# Reading a Nanobody Interface on RfaH

## The target and its site

The target is the transcriptional activator RfaH from Alphaproteobacteria, a relative of the transcription factor NusG. The binder is a nanobody. Every structure and every verdict on binding below is computed; none has been measured in the laboratory.

Target sequence (RfaH): MMQWYAIYTQPHKESVALQNLLKQGFDTYLPRYQKRCRHARRAYTVMAPLFPRYLFVRMNPEAQRWRSINGTLGVSYLLSDGPRPIPIPDRIIDTMRDQERDGIVQITSPSFVKGQKICVTDGPFAELEGLFECIDDDQRVVLLLELMGRMVRTRLPGHAVSAA

Starting nanobody: EVQLVESGGGLVQPGGSLRLSCVGSGRINSNSNMGWYRQAPGQEPEFLARIRSYNPDSYADSVKGRFTISRDLAKSTVYLQMDYLKPEDTAVYYCNALLLRPMQDAWGQGTQVTVSS

Structure prediction before any mutation:
Amino acid sequence: MMQWYAIYTQPHKESVALQNLLKQGFDTYLPRYQKRCRHARRAYTVMAPLFPRYLFVRMNPEAQRWRSINGTLGVSYLLSDGPRPIPIPDRIIDTMRDQERDGIVQITSPSFVKGQKICVTDGPFAELEGLFECIDDDQRVVLLLELMGRMVRTRLPGHAVSAA
Amino acid sequence: EVQLVESGGGLVQPGGSLRLSCVGSGRINSNSNMGWYRQAPGQEPEFLARIRSYNPDSYADSVKGRFTISRDLAKSTVYLQMDYLKPEDTAVYYCNALLLRPMQDAWGQGTQVTVSS
Repeated sequence: MMQWYAIYTQPHKESVALQNLLKQGFDTYLPRYQKRCRHARRAYTVMAPLFPRYLFVRMNPEAQRWRSINGTLGVSYLLSDGPRPIPIPDRIIDTMRDQERDGIVQITSPSFVKGQKICVTDGPFAELEGLFECIDDDQRVVLLLELMGRMVRTRLPGHAVSAA
Repeated sequence: EVQLVESGGGLVQPGGSLRLSCVGSGRINSNSNMGWYRQAPGQEPEFLARIRSYNPDSYADSVKGRFTISRDLAKSTVYLQMDYLKPEDTAVYYCNALLLRPMQDAWGQGTQVTVSS
């Protein structure tokens, strides 16, 4: 039965492992996203593995010779329970592919409407509520928070807010 | 963390209609793939429908043409409109959202739908 399996790679070797598994003829998938970075007042994006050190292969371990996987350049090991590879539910892989646009998994900030009450979930303003304004050019949530009796326009990463 | 709460279940006669709602909290957004599943007693869970951000919505063959999934982002709510209900549709209906970063596979507690004369 064809199923998906997870491969643990050597550090920073996800692309190396991908290319070498593809050369061996394995149906291999490395989900990537555009990671927003800020360094020294510069904002930029990089292509990063969605799950660092992991990629996925679709195979039938009863019909294919898969022992070469653990010896593949860039690969540490195929995730297994003893001698048996551990399958990944198709729904998880399908969700990643369903969120791809031009080969890039779209991980965007929460979609809120202007004026919607949102709650800060991380950082120094955690547990405060504010009003959503917009998503800025750096994909940050712009919101109005009440701080010390004043409404302050604040920018937070999307993962640091939620609907109230 | 995402929390999902289903509502709208109940007793309905064959041929009737029902609209289920799933209210989400937390990281629910327009890119979240959300779906509906059902489970009858003694049976395996069955996929019904999934709303998808970058692809057409998908439906199980068993409900295609009778069920319609939709979303209201302002209310963080996903709906399942169920028409032409049959006794075979009797089950507990679950809402699901799978979020990818960080990964969270969220399920609601379920809402009972009973189709009976």

Residues in both chains are numbered sequentially as shown, not by an antibody scheme.

The site centers on a target helix that carries R91, I92, D94, T95, M96, D98 and Q99. Y33 lies on a nearby strand, and loops contribute L50, F51 and P52 on one side and E100, R101 and V105 to S109 on the other. Greasy side chains therefore sit close to both acidic and basic ones. Each variant is compared with the working design, and replaces it only if it ranks higher.

## The helix and the edge of CDR1

The first variant carries S30L in CDR1 and L98W in CDR3. It is far inferior by the score, and the starting design stays in place. There, S30 only grazes the target's S111, while L98 rests against I92 and T95. Neither new side chain can be placed with confidence. Tryptophan is much bulkier than leucine and may not fit this spot, though S30L could share the blame.

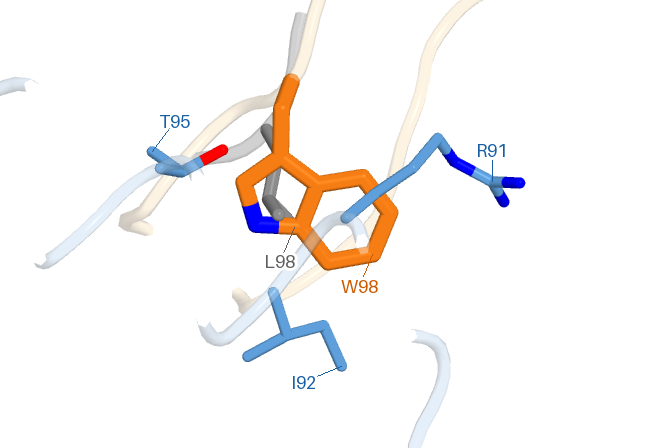
L98W beside the target's R91, I92 and T95, with the old side chain in gray, the new one in orange and the target's residues in blue. Dashes in these pictures mark polar contacts in a single prediction; the discussion ignores those that don't recur across predictions.

Next come N29S in CDR1 and R50T and R52Q in CDR2, together predicted to be strongly deleterious. In the working design N29 touches P110 and S111, R50 makes slight contact with R91 and D98, and R52 forms a salt bridge with D98. Two positive charges near an acidic residue disappear at once, which probably matters, but the three mutations cannot be separated.

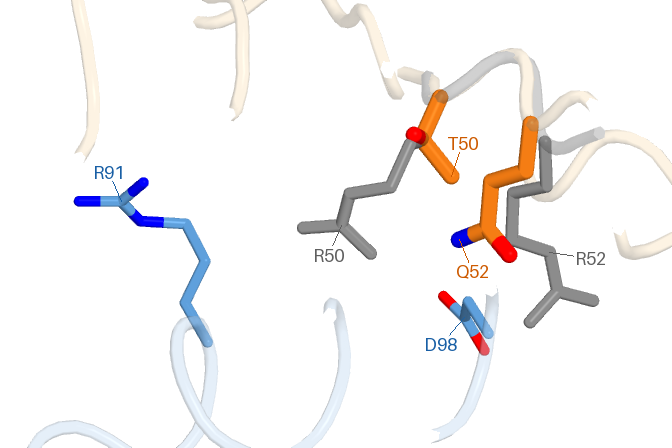
R50T and R52Q laid onto the earlier design's pose, with the target's R91 and D98.

A variant with N33K in CDR1 and N55Y in CDR2 is expected to hurt binding badly. N33 has only light contact with T95, D98 and Q99, whereas the side chain of N55 hydrogen-bonds to the backbone of D98. The model gives no dependable position for either replacement. Tyrosine's added bulk at 55 is one possible cause; the lysine's part is unknown.

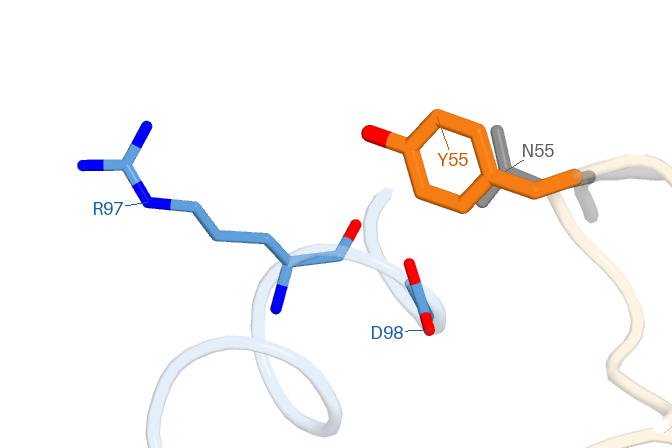
N55Y laid onto the earlier design's pose, with the target's R97 and D98.

## The greasy contacts of CDR3

N31H in CDR1 is paired with L100Y in CDR3, and the pair is predicted to be very harmful. N31 hydrogen-bonds to T108 and lies against it. L100 nestles among L50, T95 and M96, a largely greasy setting. Tyrosine is larger than leucine and brings a polar hydroxyl, so it may suit that setting poorly, but N31H also puts a contact at risk.

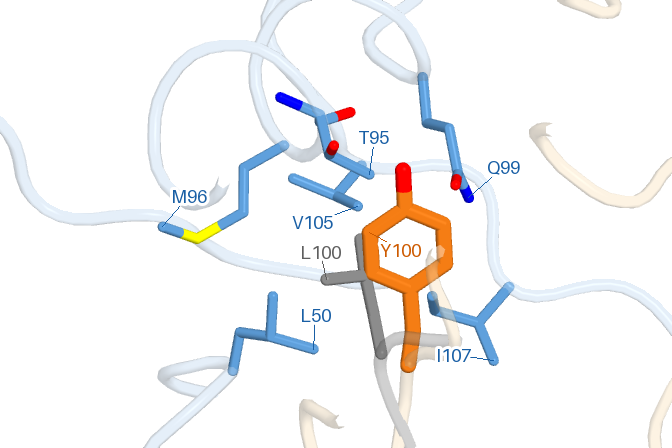
L100Y laid onto the earlier design's pose, with the target's L50, T95, M96, Q99, V105 and I107.

With S30G and L100V, the design is again far inferior by the score. S30 has little contact to lose. Valine keeps the greasy character of L100 but is smaller, and may fill the space beside L50, T95 and M96 less well. That remains a guess, since no trustworthy pose of the variant exists.

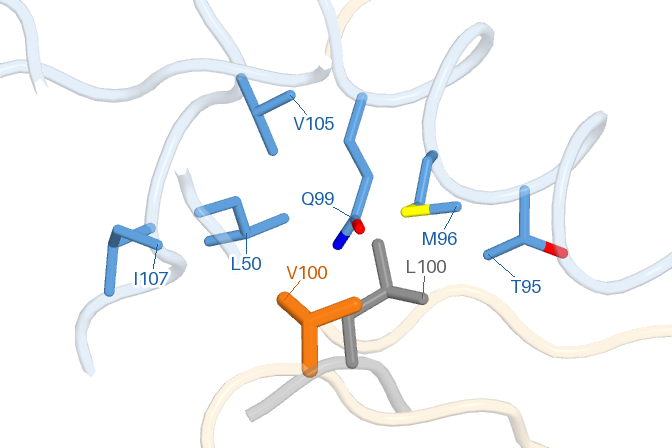
L100V with the target's L50, T95, M96, Q99, V105 and I107.

The following variant combines N55G in CDR2 with L98I and D105F in CDR3. Its predicted effect is strongly deleterious, so the working design is unchanged. Besides the contacts of N55 and L98 already described, it alters D105, which forms a salt bridge with the target's R91. Phenylalanine has no charge to offer R91, a likely part of the loss, though not a proven one.

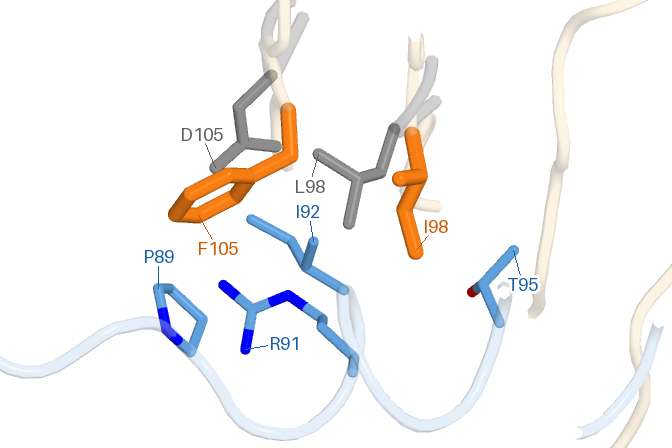
L98I and D105F with the target's P89, R91, I92 and T95.

R50K and L98Y make up another variant, and it is expected to hurt a great deal. Lysine keeps the positive charge of R50, so loss of charge cannot be the explanation there. Tyrosine is bulkier and more polar than the leucine that rests on I92 and T95, which may count against it. The two effects stay entangled.

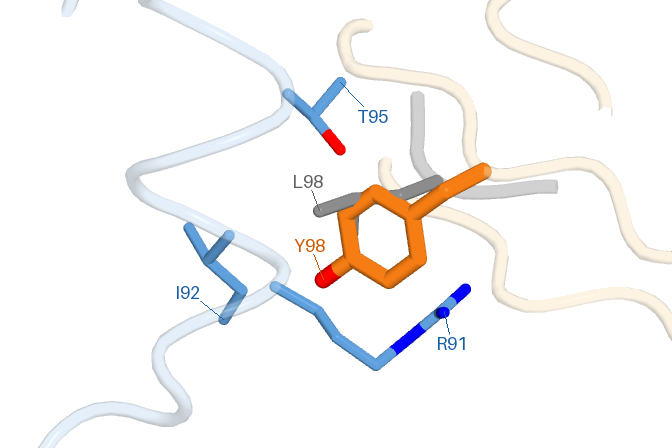
L98Y with the target's R91, I92 and T95.

## Charges around R91 and D98

Here G26P in CDR1 joins R52T in CDR2 and D105Q in CDR3. The combination is predicted to be severely harmful. G26 merely brushes S162 and A163, but R52 and D105 hold salt bridges with D98 and R91. Threonine and glutamine are both neutral, so neither charge pairing can survive; this is the plainest candidate for the loss.

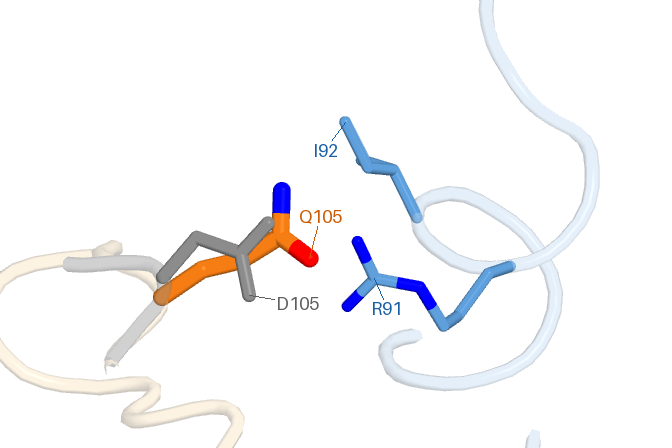
D105Q laid onto the earlier design's pose, with the target's R91 and I92.

N29F, M103W and D105H are tried together and come out far inferior by the score. N29 touches P110 and S111, M103 sits against F51, and D105 pairs with R91. Histidine cannot supply the negative charge that R91 meets in the working design, a probable weakness. Whether the two large aromatic residues also do damage cannot be told.

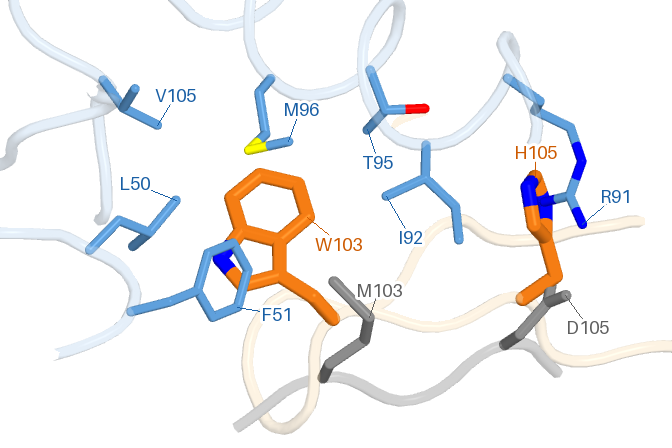
M103W and D105H laid onto the earlier design's pose, with the target's L50, F51, R91, I92, T95, M96 and V105.

In the next variant R52F, L98I and D105F appear together, and the prediction is strongly deleterious. Two charged residues, one facing D98 and the other R91, give way to greasy phenylalanines, which probably costs both salt bridges. Isoleucine is close to leucine in size and character, so the contacts make no clear case against L98I.

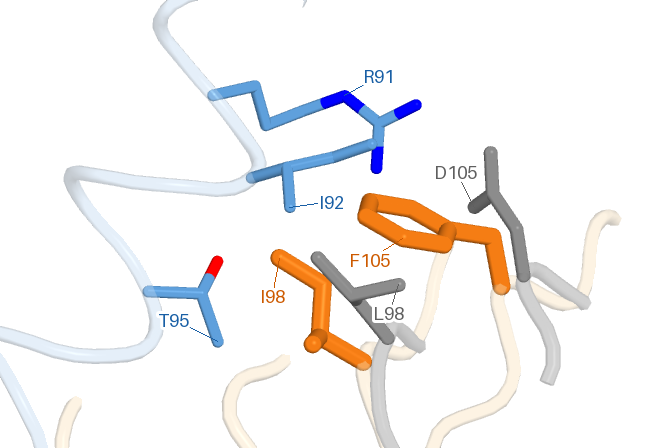
D105F and L98I laid onto the earlier design's pose, with the target's R91, I92 and T95.

## Where CDR1 and CDR2 meet the helix end

N33K, Y54E and N55G change CDR1 and CDR2 together. This variant is superior by the score and becomes the working design. K33 now lies along T95 and Q99, and its side chain hydrogen-bonds to the backbone of Q106. Y54 had rested on Q99 and Q106; E54 instead forms a salt bridge with the target's R101, a natural match of opposite charges that may contribute to the gain. G55 gives up the hydrogen bond N55 made to D98.

The whole pose shifts as well. S30 gains a hydrogen bond to the backbone of S109 and R50 gains one to T95, while L100 loses its contact with T95. N33K and N55G each appeared earlier in poorly ranked company, so the benefit belongs to the combination.

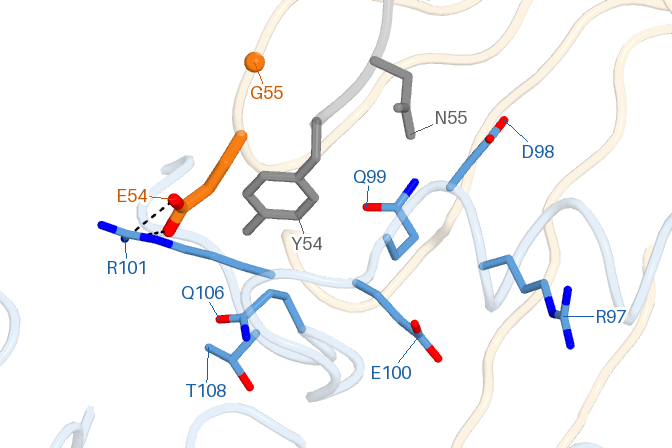
Y54E and N55G with the target's R97, D98, Q99, E100, R101, Q106 and T108.

N31Y, K33H and S58F are then introduced, and are expected to hurt badly. In the new pose N31 leans on I107, K33 has the contacts just described, and S58 in CDR2 hydrogen-bonds to D98. Phenylalanine's side chain cannot form such a bond, which may explain part of the drop. The other two mutations disturb working contacts too.

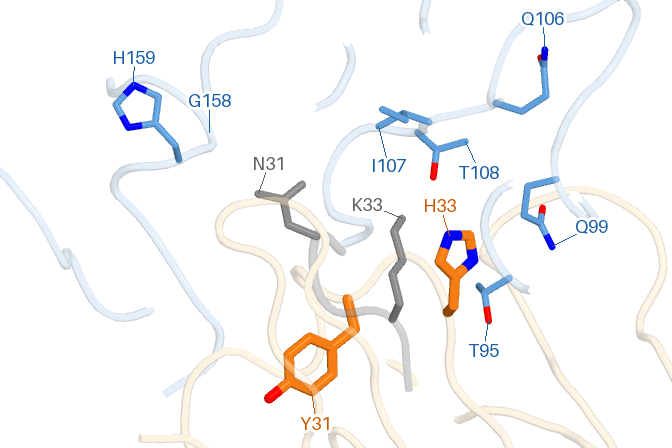
K33H and N31Y with the target's T95, Q99, Q106, I107, T108, G158 and H159.

## The loops beside the helix

E54Q in CDR2 and L100M in CDR3 form a pair that is predicted to be highly deleterious. Glutamine is similar in size to glutamate but uncharged, so the salt bridge with the target's R101 is lost, a reasonable suspect. L100 now rests on M96, and methionine is also greasy, so nothing in the contacts clearly condemns L100M.

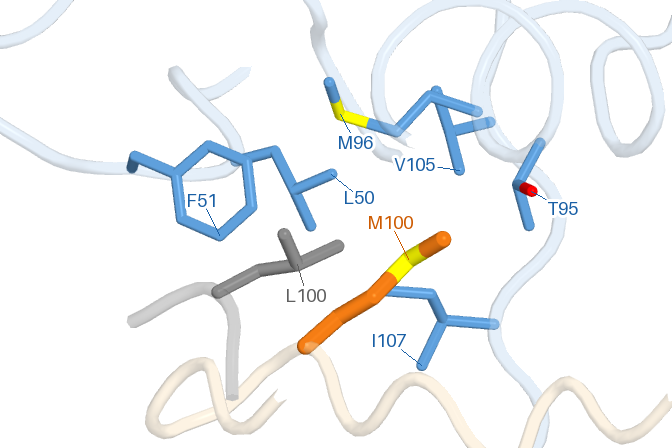
L100M with the target's L50, F51, T95, M96, V105 and I107.

R52Q, E54Y and R101V follow, and the result is far inferior by the score. The binder's R52 hydrogen-bonds to the backbone of D98, and E54 bridges to the target's R101. The binder's own R101, in CDR3, hydrogen-bonds to Y33 and to the backbone of L50 while lying against Y33, L50 and I107. Valine's side chain can make no hydrogen bonds, which may weigh heavily, but all three positions lose something.

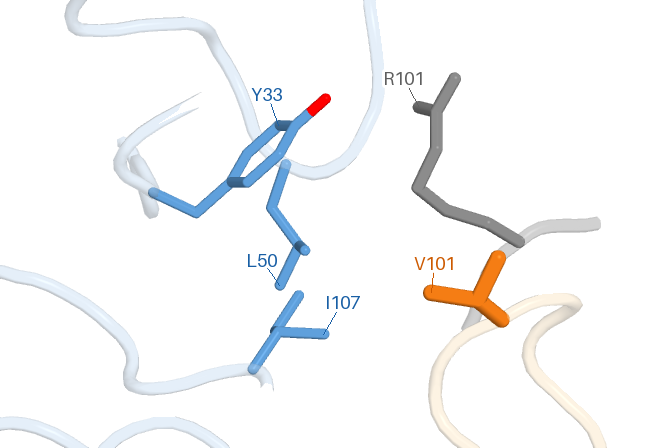
R101V with the target's Y33, L50 and I107.

I51T in CDR2 and L100E in CDR3 are together predicted to be very harmful. I51 hydrogen-bonds to Q99 through its own backbone, so a new side chain need not remove that bond. Glutamate, however, brings a negative charge to a place where leucine meets M96, and this is the likelier problem.

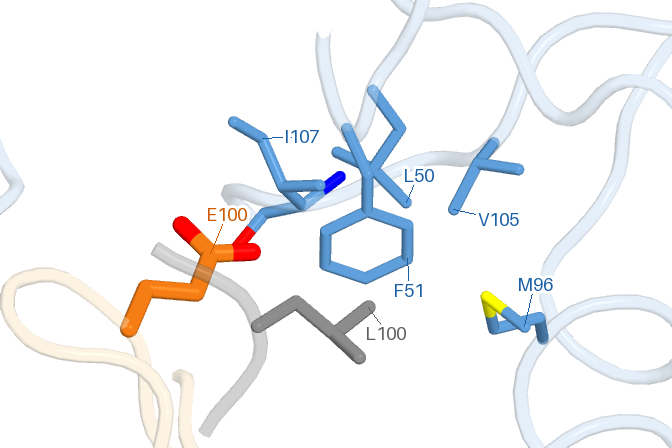
L100E laid onto the earlier design's pose, with the target's L50, F51, M96, V105 and I107.

## CDR2 and CDR3 together

R52K, R101K and M103L enter at once. The variant is predicted to be beneficial and is carried forward. K52 still touches D98 but drops the hydrogen bond to its backbone. K101 stays against Y33, L50 and I107 and keeps its bond to the backbone of L50, though not the one to Y33. L103 sits on F51 as M103 did, and S30 loses its bond to S109. The contacts therefore do not explain the gain; they show only that the character of each side chain, basic or greasy, is preserved.

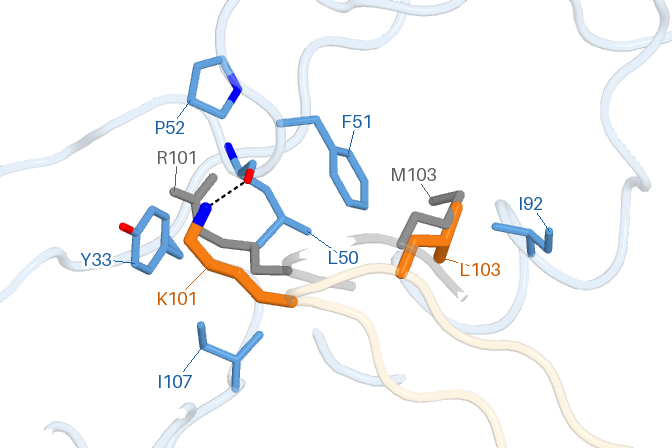
R101K and M103L with the target's Y33, L50, F51, P52, I92 and I107.

R50H and L98Y are expected to be strongly harmful, and the working design holds. R50 now hydrogen-bonds to T95 and forms a salt bridge with D98. Histidine is shorter than arginine and mostly uncharged at neutral pH, so it may fail to replace this pairing. L98Y, present in an earlier poorly ranked variant, may add to the loss.

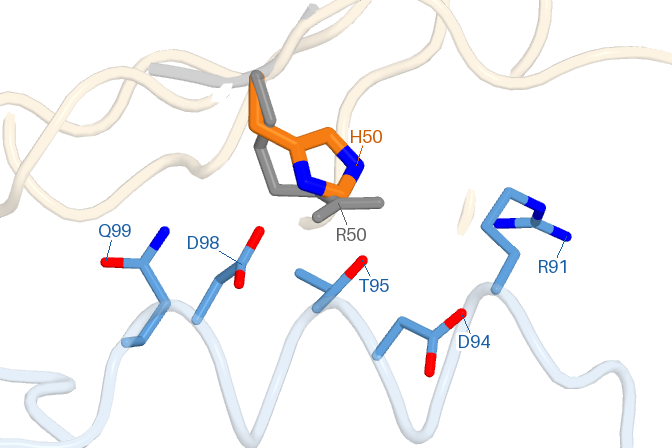
R50H laid onto the earlier design's pose, with the target's R91, D94, T95, D98 and Q99.

G26P in CDR1 is combined with K52R in CDR2, which restores the original arginine. The pair is predicted to be helpful and gives a new working design. R52 recovers its hydrogen bond to the backbone of D98, and E54 adds contact with Q106. Arginine's greater capacity for hydrogen bonding may account for some of this. P26 has no steady contact with the target, so its share is unclear.

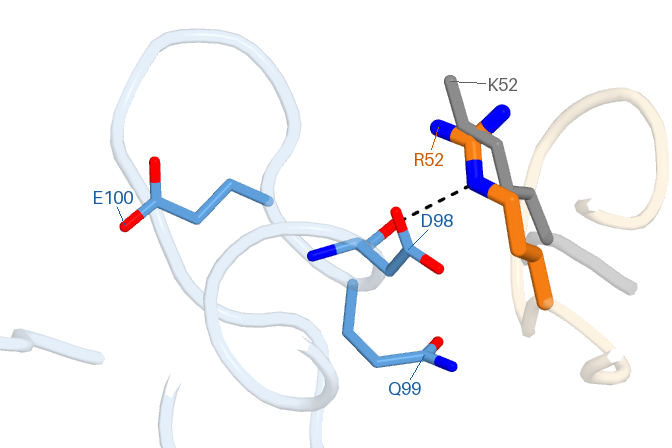
K52R with the target's D98, Q99 and E100.

This last variant is the best design overall, predicted to be far superior to the starting nanobody. It differs from it by G26P, N33K, Y54E, N55G, R101K and M103L.

Best design: EVQLVESGGGLVQPGGSLRLSCVGSPRINSNSKMGWYRQAPGQEPEFLARIRSEGPDSYADSVKGRFTISRDLAKSTVYLQMDYLKPEDTAVYYCNALLLKPLQDAWGQGTQVTVSS

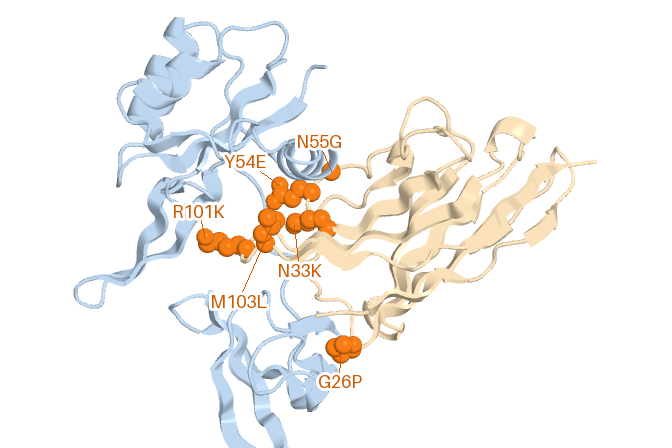
The whole final complex, with the target in pale blue, the binder in pale orange and the side chains that differ from the start as orange spheres.

## What this target wants from a binder

The predictions favor a binder that matches charge with charge around the helix and keeps greasy side chains over its hydrophobic face. In CDR2, R50 pairs with D98 and also reaches T95; threonine, lysine and histidine there all appear in poorly ranked variants. At 52 a basic residue is favored: arginine and lysine both occur in successful designs, while glutamine, threonine and phenylalanine do not. E54 answers the target's R101, and its charge seems worth keeping. D105 in CDR3 does the same for R91, and none of its replacements, all lacking a full negative charge, ranks well.

For the greasy contacts, the predictions favor leucine at 98, against I92 and T95, and at 100, against M96 and I107. Larger, smaller, polar and charged substitutes all fare badly, but always alongside other mutations, so even the conservative swaps remain unproven rather than excluded. Position 103 needs a greasy residue against F51, and either methionine or leucine serves. Position 101 favors a long basic side chain that can lie along Y33, L50 and I107 and bond to the backbone of L50.

In CDR1, K33 reaches the backbone of Q106 and is favored alongside E54 and G55, though not in every setting. N31 touches T108 and bonds to the backbone of S109; histidine and tyrosine there came only in poorly ranked combinations. G26P is compatible with the best design, but its own value is unresolved.

What the predictions advise against, then, is neutralizing the charges that face D98, R91 and R101, or placing bulk or charge where the CDR3 leucines sit. Most mutations were tested in company, so single changes at these positions would be the clearest next test.